The target was a deazaflavin-dependent oxidoreductase of the nitroreductase family, from Crossiella. The site spanned a short helix, neighboring strands and the loops around them.

Target sequence: MTYLSSANAAERTLTLAAGPERPKLTYHTDGDRLVVFAAVGGAPQHPNWFHEVLTHPEVTVELDGETFPAVAAVTTGPERYRIWSTAVRRTPALAEYQVRAGARTIPVITLRRREV

Starting antibody Fv: VH: DVQLQESGPSLVKPSQTLSLTCSVTGDSIDNELWSWIRKFPGNRLEYMGFVDEDDYRKYNPSLKSRISITRDTSKNQYYLDLNSVTTEDTATYYCANFNLEYWGQGTLVTVSA VL: DIVLTQSPATLSVTPGNSVSLSCRASQSVKWSLHWYQQKSHESPRLLIKYADERASGIPSRFSGSGSGTDFTLSINSVETEDFGMYFCQQRSKGPYTFGGGTKLEIK

Co-folded model of the target and the binder:
């Protein structure tokens, strides 16, 4: 199952509802999962929504007029590296954001749709 | 490829502070979030808390006033301090990443007079 | 705190047979239920994440199912290396809690 947006690549966004947080995020895909980045333009601190996802991984995604439940997972190791590398090729600004973020490693979060 | 190793005392007296170190090799601790878990006699596991590279921390409320998890990027280590221990803190202590995919070998800490 | 109750406490099985281990939560944890194996003298090993997703390197004889409050770990055709302790853990709401474990032993 692969999620595709009707928007062109420059405007692929979703709204993530994570507790009180409702960021609008650029997304990528990895198989049947959506991928978002806690980049915040390279800010040196993690955004509040990332911390919310760590403690409450069941989230809601709004994408292309549809709302569905999902599970947010922090990727690590080879999985993170693979997804990050693929994303940087499509969206080179991510590498620039990582430089700006300094010691903060930009989290790579997968969103796996769950059926109600 | 990522490896974790706990170190610290195996015997601690009641009322003292239990201090453990987790040494991480194969990757920078800035790349993940890191946890401490303990296993009591009788096979009861307890998640103690985690820390990220922003020093955001979340602790099990049962330990809130006694626990501190800190890290040192220059040594690629993170630490557990548990204050005012009692014999009920006797357990095997594990370090692990946030997703609990990589675990250290565990270190038994006995709290005894 | 969300209490996870695992049953049975001990399960005796002859290698080659299949088993199911139960984990029941005191309130819904939705899909954020994980399973771990711990063999004697080893650290815990992640088996199943998010109720039904096998962790990397886990043999296909292990599978998970369930959502909400009732969860099952299934082991098809138990092998001799599978004996040991099995724990469930919820990560839906802090503090993240573990079940009391099921001991899988040779019959």
């Amino acid at each position: 199952m692969t999620y595709l947006s009707s928007a062109n690549a420059a405007e692929r966004t979703l709204t993530l509802a994570a507790g009180p947080e409702r960021p609008k995020l650029t997304y990528h895909t990895d198989g049947d999962r959506l991928v978002v980045f806690a980049a915040v333009g390279g800010a040196p601190q993690h955004p509040n929504w990332f911390h919310e996802v760590l403690t409450h991984p069941e989230v809601t995604v709004e994408l292309d007029g549809e709302t569905f439940p999902a599970v947010a997972a922090v990727t690590t190791g080879p999985e993170r590296y693979r997804i990050w590398s693929t994303a940087v090729r499509r969206t080179p600004a991510l590498a620039e954001y990582q430089v700006r973020a300094g010691a903060r490693t930009i989290p790579v979060i997968t969103l796996r749709r769950r059926e109600v | 490829d990522v490896q974790l190793q706990e170190s610290g005392p195996s015997l601690v007296k009641p009322s003292q502070t239990l201090s453990l170190t987790c040494s991480v090799t194969g990757d920078s601790i800035d790349n993940e979030l890191w946890s401490w878990i303990r296993k009591f006699p009788g096979n009861r596991l307890e998640y103690m808390g985690f820390v990220d590279e922003d020093d955001y921390r979340k602790y099990n409320p049962s330990l809130k006033s006694r626990i501190s998890i800190t890290r040192d990027t220059s040594k690629n280590q993170y630490y557990l301090d548990l204050n005012s221990v009692t014999t009920e803190d006797t357990a095997t202590y594990y370090c692990a990443n946030f997703n609990l995919e990589y675990w250290g070998q565990g270190t038994l800490v006995t709290v005894s007079a | 705190d969300i209490v996870l109750t695992q049953s049975p406490a001990t399960l005796s099985v002859t290698p080659g047979n299949s088993v199911s281990l139960s984990c029941r939560a005191s309130q819904s944890v939705k899909w954020s239920l994980h399973w771990y194996q711990q063999k004697s003298h080893e650290s815990p090993r992640l088996l199943i994440k998010y109720a039904d997703e096998r962790a990397s390197g886990i043999p296909s004889r292990f599978s998970g199912s369930g959502s909400g409050t009732d969860f099952t770990l299934s082991i098809n055709s138990v092998e001799t290396e599978d004996f040991g302790m099995y724990f469930c853990q919820q990560r839906s709401k802090g503090p993240y809690t573990f079940g009391g474990g099921t001991k899988l032993e040779i019959k």

Heavy- and light-chain residues carry the prefixes H: and L:, target residues carry none, and numbering is sequential along each chain. The structures were modeled rather than measured, so every effect on binding is a prediction.

H:Glu101→Asp, in CDR-H3, may have left the binder about as potent at binding as the starting sequence. Glutamate had hydrogen-bonded to Thr76, which the shorter aspartate hardly reached, suggesting that this bond contributed little. The change was not kept, since only improved mutants became the parent sequence for later ones.

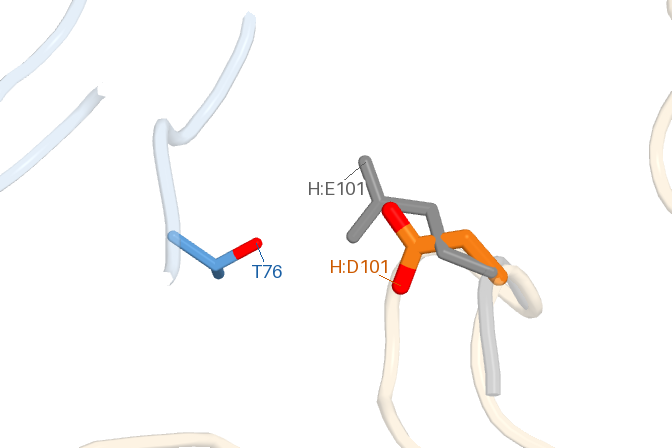
H:Glu101→Asp beside Thr76, with the old side chain gray, the new one orange and target residues blue. The close-ups each come from a single predicted structure, whose polar contacts are dashed; the discussion ignores those that don't recur across predictions.

With H:Asp54→Glu, in CDR-H2, the mutant likely ranked alongside the parent sequence. The longer acid still lay against Gln45 and His46 and bonded to the His46 backbone, although neighboring H:Glu53 lost its packing against His46.

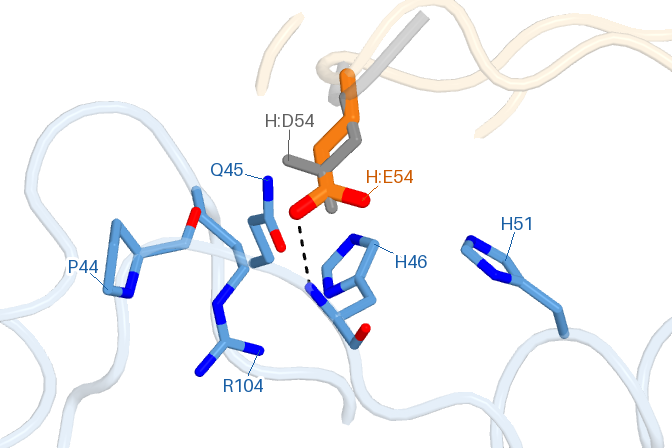
H:Asp54→Glu with Gln45, His46, His51 and Arg104.

The takeaway for H:Glu53→Asp in CDR-H2 with H:Phe98→Leu in CDR-H3 was that predicted binding deteriorated. Aspartate kept the hydrogen bonds to His46 and the Thr105 backbone but no longer packed against His46, while leucine still met Leu54. Farther away, L:Tyr50 lost its bonds to Ala72 and Arg114. Either smaller side chain could have been responsible.

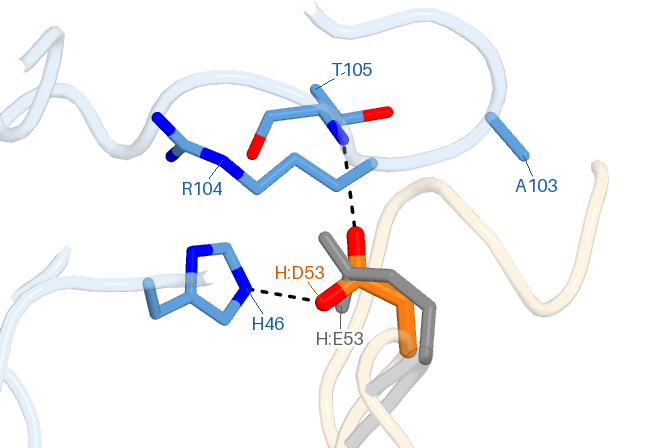
H:Glu53→Asp with His46, Ala103, Arg104 and Thr105.

The computed outcome of H:Asn31→Arg, in CDR-H1, with H:Glu101→Gln was a loss of target engagement. Arginine traded a hydrogen bond to Thr105 for packing and brought its positive charge near Arg80, while glutamine gave up the Thr76 bond. Repulsion was a plausible cause, though neither change was tested alone.

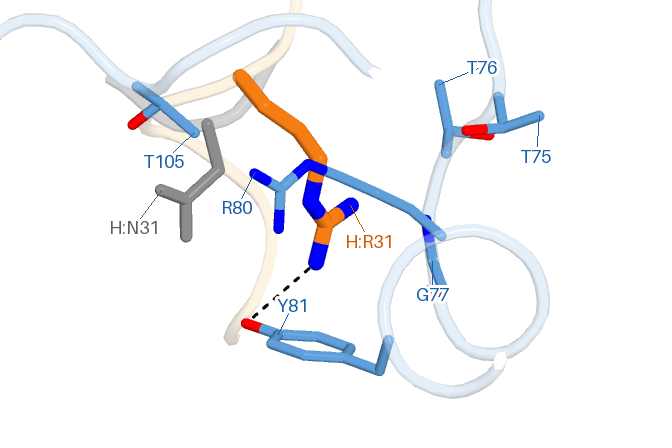
H:Asn31→Arg with Thr76, Arg80 and Thr105.

Following H:Leu33→Gln, in CDR-H1, the binder was predicted to bind far more weakly. Leucine had rested against Leu54 on the target helix, and a polar amide probably suited that hydrophobic spot poorly. The mutant could not be placed reliably on the target, so its contacts were unknown.

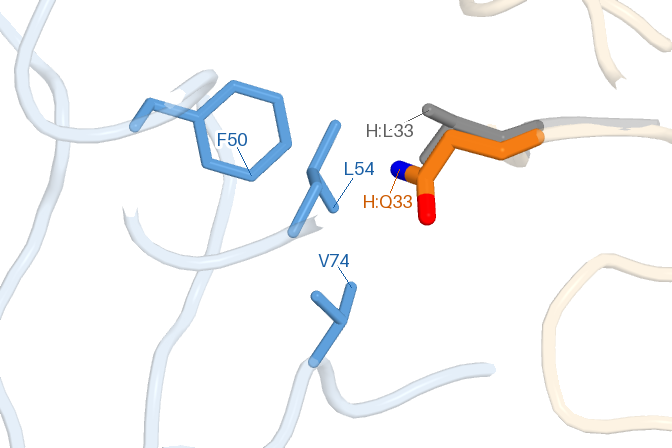
H:Leu33→Gln, laid onto the parent's pose, with Phe50, Leu54 and Val74.

Within CDR-L3, L:Ser92→Arg and L:Tyr96→Phe together increased predicted affinity. Serine's hydrogen bond to Glu58 gave way to arginine packing against that acid. Phenylalanine, lacking the hydroxyl that had bonded to the Leu54 backbone, settled against Thr55. L:Trp31 also gained a backbone bond to Glu58 while leaving Val71, and L:Ser32 added packing on Glu58. A closer fit around Glu58 may have explained the gain, and both changes were carried forward.

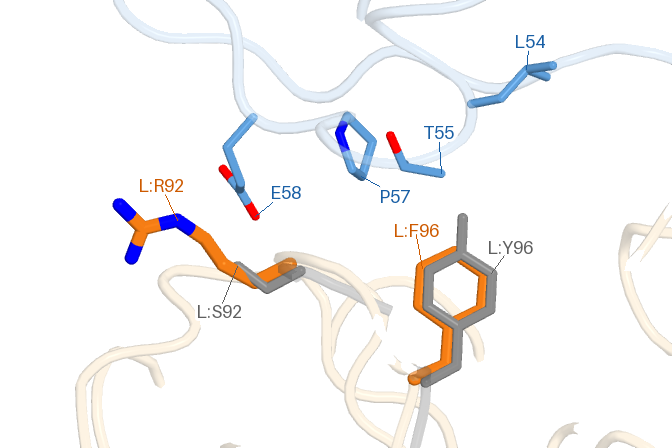
L:Ser92→Arg and L:Tyr96→Phe with Leu54, Thr55, Pro57 and Glu58.

L:Gly94→Phe, also in CDR-L3, may have made the binder more potent at binding than the parent sequence. Glycine had only grazed Thr55, whereas the ring packed against it, presumably burying more of the helix surface. This mutant became the parent sequence.

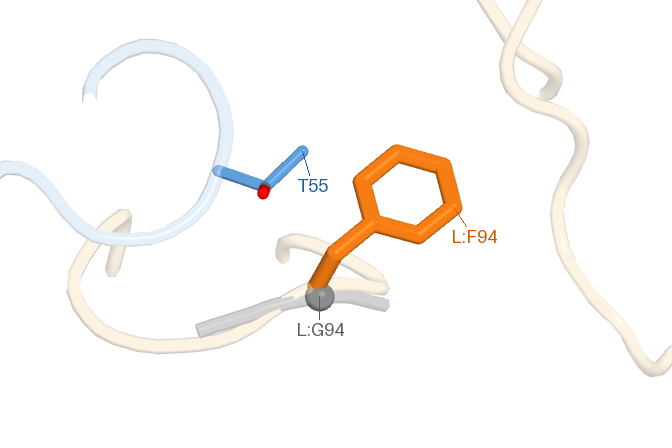
L:Gly94→Phe beside Thr55.

With H:Asp30→His, in CDR-H1, and H:Glu53→His, the mutant likely ranked level with the parent sequence. H:His30 added contacts with Ala103 and a side-chain bond to Thr105. H:His53 kept the His46 bond and reached the target's Phe50, but it and H:Asn31 no longer bonded to Thr105. Gains and losses may have canceled.

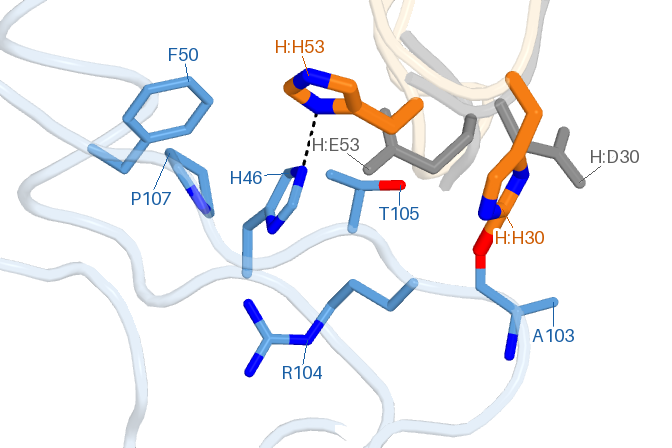
H:Asp30→His and H:Glu53→His with His46, Phe50, Ala103 and Thr105.

For L:Tyr50→Ile, in CDR-L2, the takeaway was that modeled binding held steady. Tyrosine had covered Val71 and Ala73 and bonded to the Ala72 backbone. Isoleucine kept Val71, met Arg112 and Arg114, and bonded to the latter through its backbone, while L:Asp52 lost its salt bridge to Arg112.

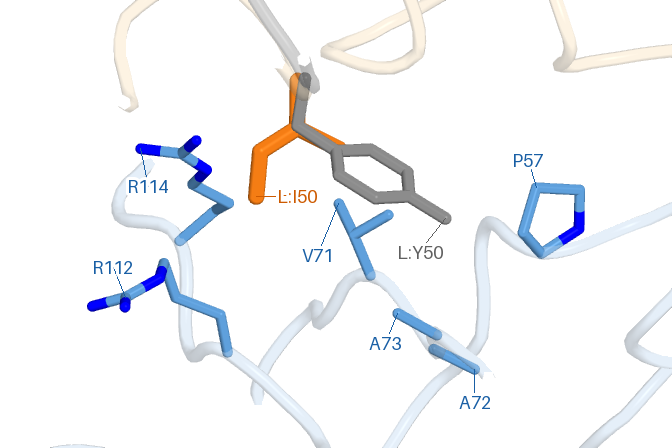
L:Tyr50→Ile with Val71, Ala72, Ala73, Arg112 and Arg114.

The predicted outcome of H:Phe98→Ala with L:Ser32→Asn, in CDR-L1, was a large loss of engagement. In the parent, the ring had leaned on Leu54 and the serine had hydrogen-bonded to Glu58. No trustworthy arrangement emerged for the mutant, leaving lost hydrophobic packing and crowding at Glu58 as possible causes.

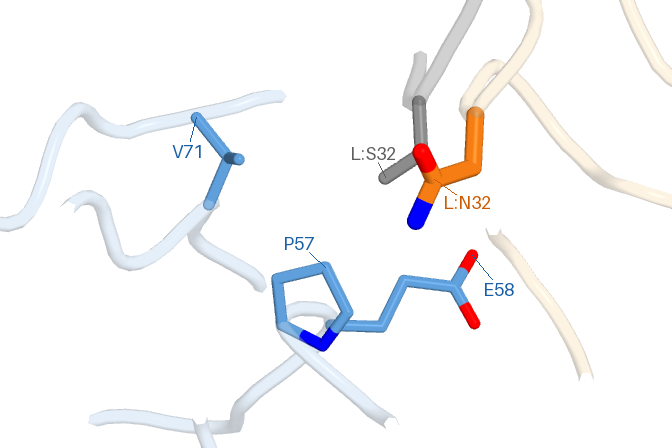
L:Ser32→Asn with Pro57, Glu58 and Val71.

Following H:Leu33→Phe, the binder was expected to bind more weakly. The ring retained Leu54 and additionally reached the target's Phe50, so the contacts did not explain the loss. Leucine's smaller, branched shape may simply have fitted better.

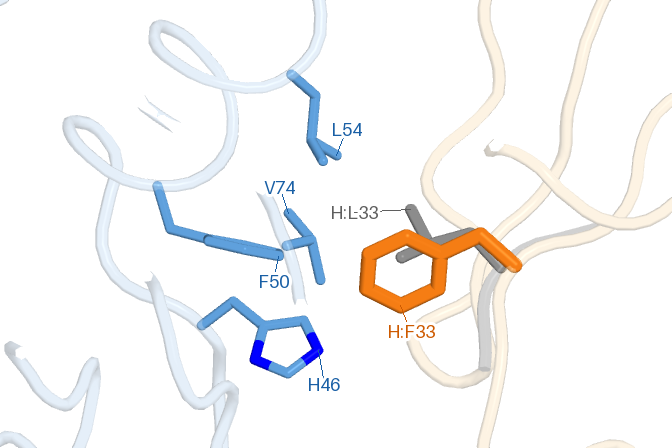
H:Leu33→Phe with His46, Phe50, Leu54 and Val74.

Within CDR-H2, the H:Asp52→Ala change increased computed affinity. Aspartate had hydrogen-bonded to His51, whereas alanine merely brushed His46. H:Asp54 took over the His51 bond and packed against Arg104, although H:Glu53 lost its bond to the Thr105 backbone. Removing one acid from a run of them may have eased repulsion or the cost of burying charge. The alanine was carried forward.

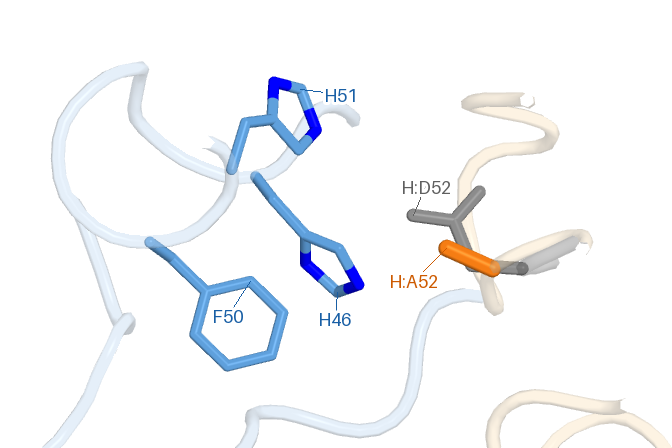
H:Asp52→Ala with His46, Phe50 and His51.

L:Tyr50→Val may have left the binder as potent at binding as the new parent sequence. Valine held only Val71, giving up Ala73 and the Ala72 bond. Together with the isoleucine mutant, this suggested that hydrophobic contact with Val71 was enough here.

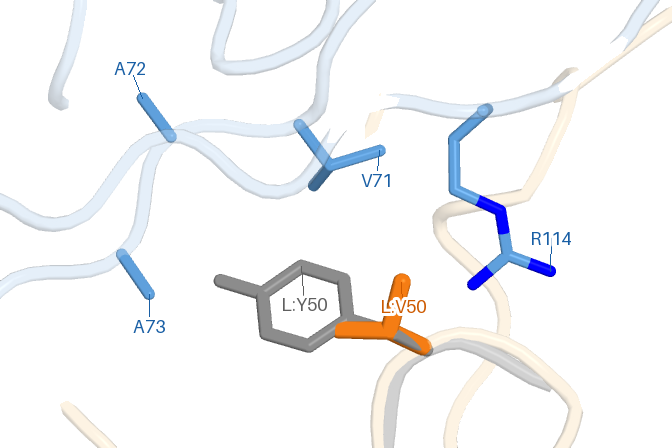
L:Tyr50→Val with Val71, Ala72, Ala73 and Arg114.

With H:Phe98→Ile and L:Arg92→Tyr, the mutant likely ranked alongside the parent sequence. Isoleucine lost Leu54 and found no lasting partner, while tyrosine stayed against Glu58 and added packing and a backbone bond to His56. The light chain may have compensated for the heavy, but the changes were not separated.

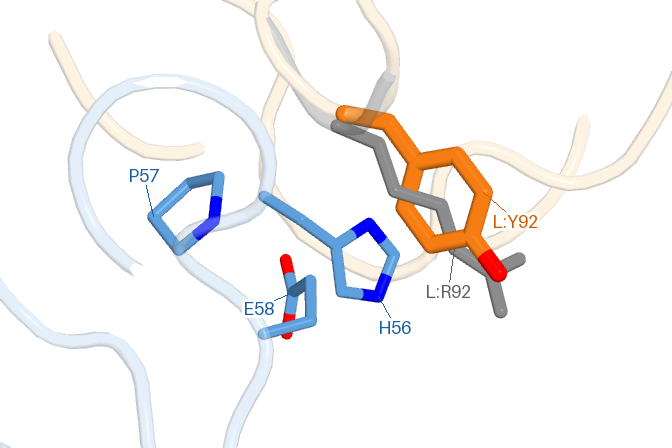
L:Arg92→Tyr with His56, Pro57 and Glu58.

The takeaway for H:Leu33→Phe, now on the parent carrying H:Ala52, was that predicted binding deteriorated again. The ring once more met Phe50 as well as Leu54. Contacts appeared elsewhere, including an H:Glu32 bond to Thr76, but H:Glu53 lost packing on His46 and H:Asp54 on Gln45 and Arg104, perhaps because the extra bulk shifted CDR-H2.

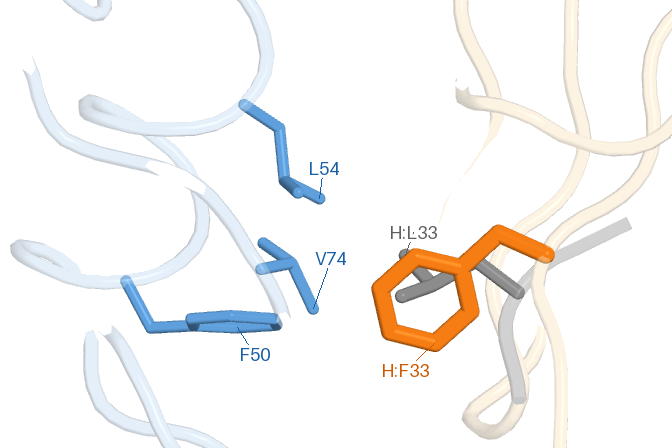
H:Leu33→Phe with Phe50, Leu54 and Val74.

The modeled outcome of H:Leu33→Asp was a loss of engagement. Aspartate scarcely reached Phe50 or Leu54, and H:Asp54 came away from Gln45 and Arg104. A short, charged side chain was probably a poor substitute for leucine against this nonpolar patch.

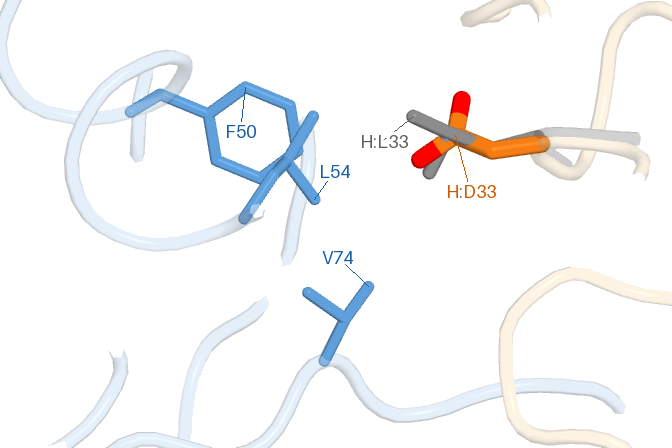
H:Leu33→Asp with Phe50, Leu54 and Val74.

Following H:Ala52→Asn and H:Phe98→Ser, the binder was predicted to bind far more weakly. Asparagine only skimmed His46 and the helix, and serine lost the ring's contact with Leu54. CDR-H1 also rearranged its bonds around Thr105. Uncovering Leu54 may have contributed, though the asparagine could have shared the blame.

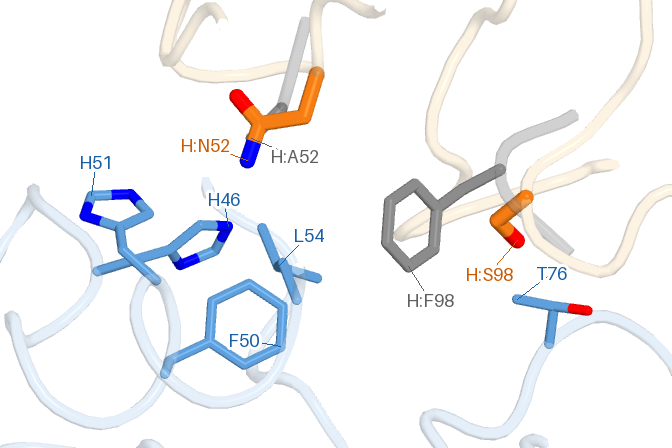
H:Ala52→Asn and H:Phe98→Ser with His46, Phe50, His51 and Leu54.

H:Asp30→Met may have left binding as potent as that of the parent sequence. Methionine added packing against Ala103 and preserved the bond to Thr105. That bond came from the binder's backbone, which probably explained the tolerance for different side chains.

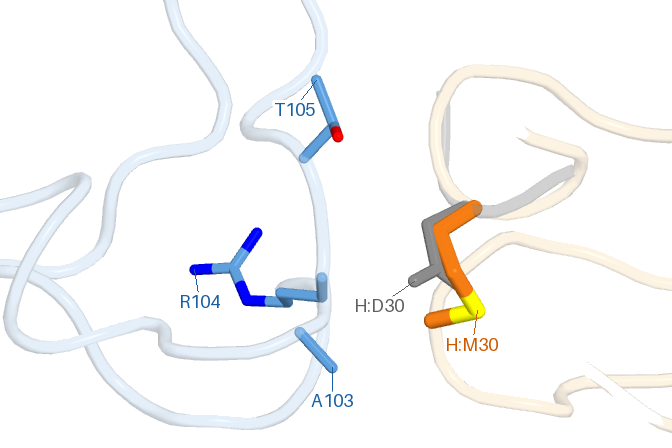
H:Asp30→Met with Ala103, Arg104 and Thr105.

The best design combined L:Ser92→Arg, L:Gly94→Phe, L:Tyr96→Phe and H:Asp52→Ala. It was predicted to bind far better than the starting Fv, with a confidently modeled interface.

Final sequence: VH: DVQLQESGPSLVKPSQTLSLTCSVTGDSIDNELWSWIRKFPGNRLEYMGFVAEDDYRKYNPSLKSRISITRDTSKNQYYLDLNSVTTEDTATYYCANFNLEYWGQGTLVTVSA VL: DIVLTQSPATLSVTPGNSVSLSCRASQSVKWSLHWYQQKSHESPRLLIKYADERASGIPSRFSGSGSGTDFTLSINSVETEDFGMYFCQQRRKFPFTFGGGTKLEIK

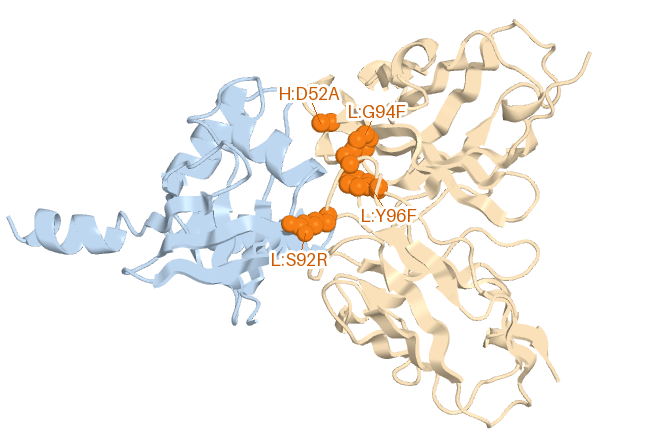
The final complex, with the target pale blue, the binder pale orange and the side chains that differ from the start as orange spheres.

Overall, the predictions favored hydrophobic cover for the target helix, with H:Leu33 and H:Phe98 on Leu54, and L:Phe94 and L:Phe96 on Thr55. Around this core, the best design held Glu58 with L:Trp31, L:Ser32 and a large side chain at L:92. It also had a small, uncharged residue at H:52, with H:Glu53 and H:Asp54 bonding to His46 and the latter to His51. Acids at L:52 and L:53 paired with Arg114 and Arg112, though they were never varied.

H:30 tolerated quite different side chains, L:50 accepted branched hydrophobic ones, and H:54 and H:101 took either acid. The predictions disfavored polar, charged or aromatic replacements for H:Leu33. On the weaker evidence of paired changes, they also argued against very small residues at H:98 and a positive charge at H:31, near Arg80.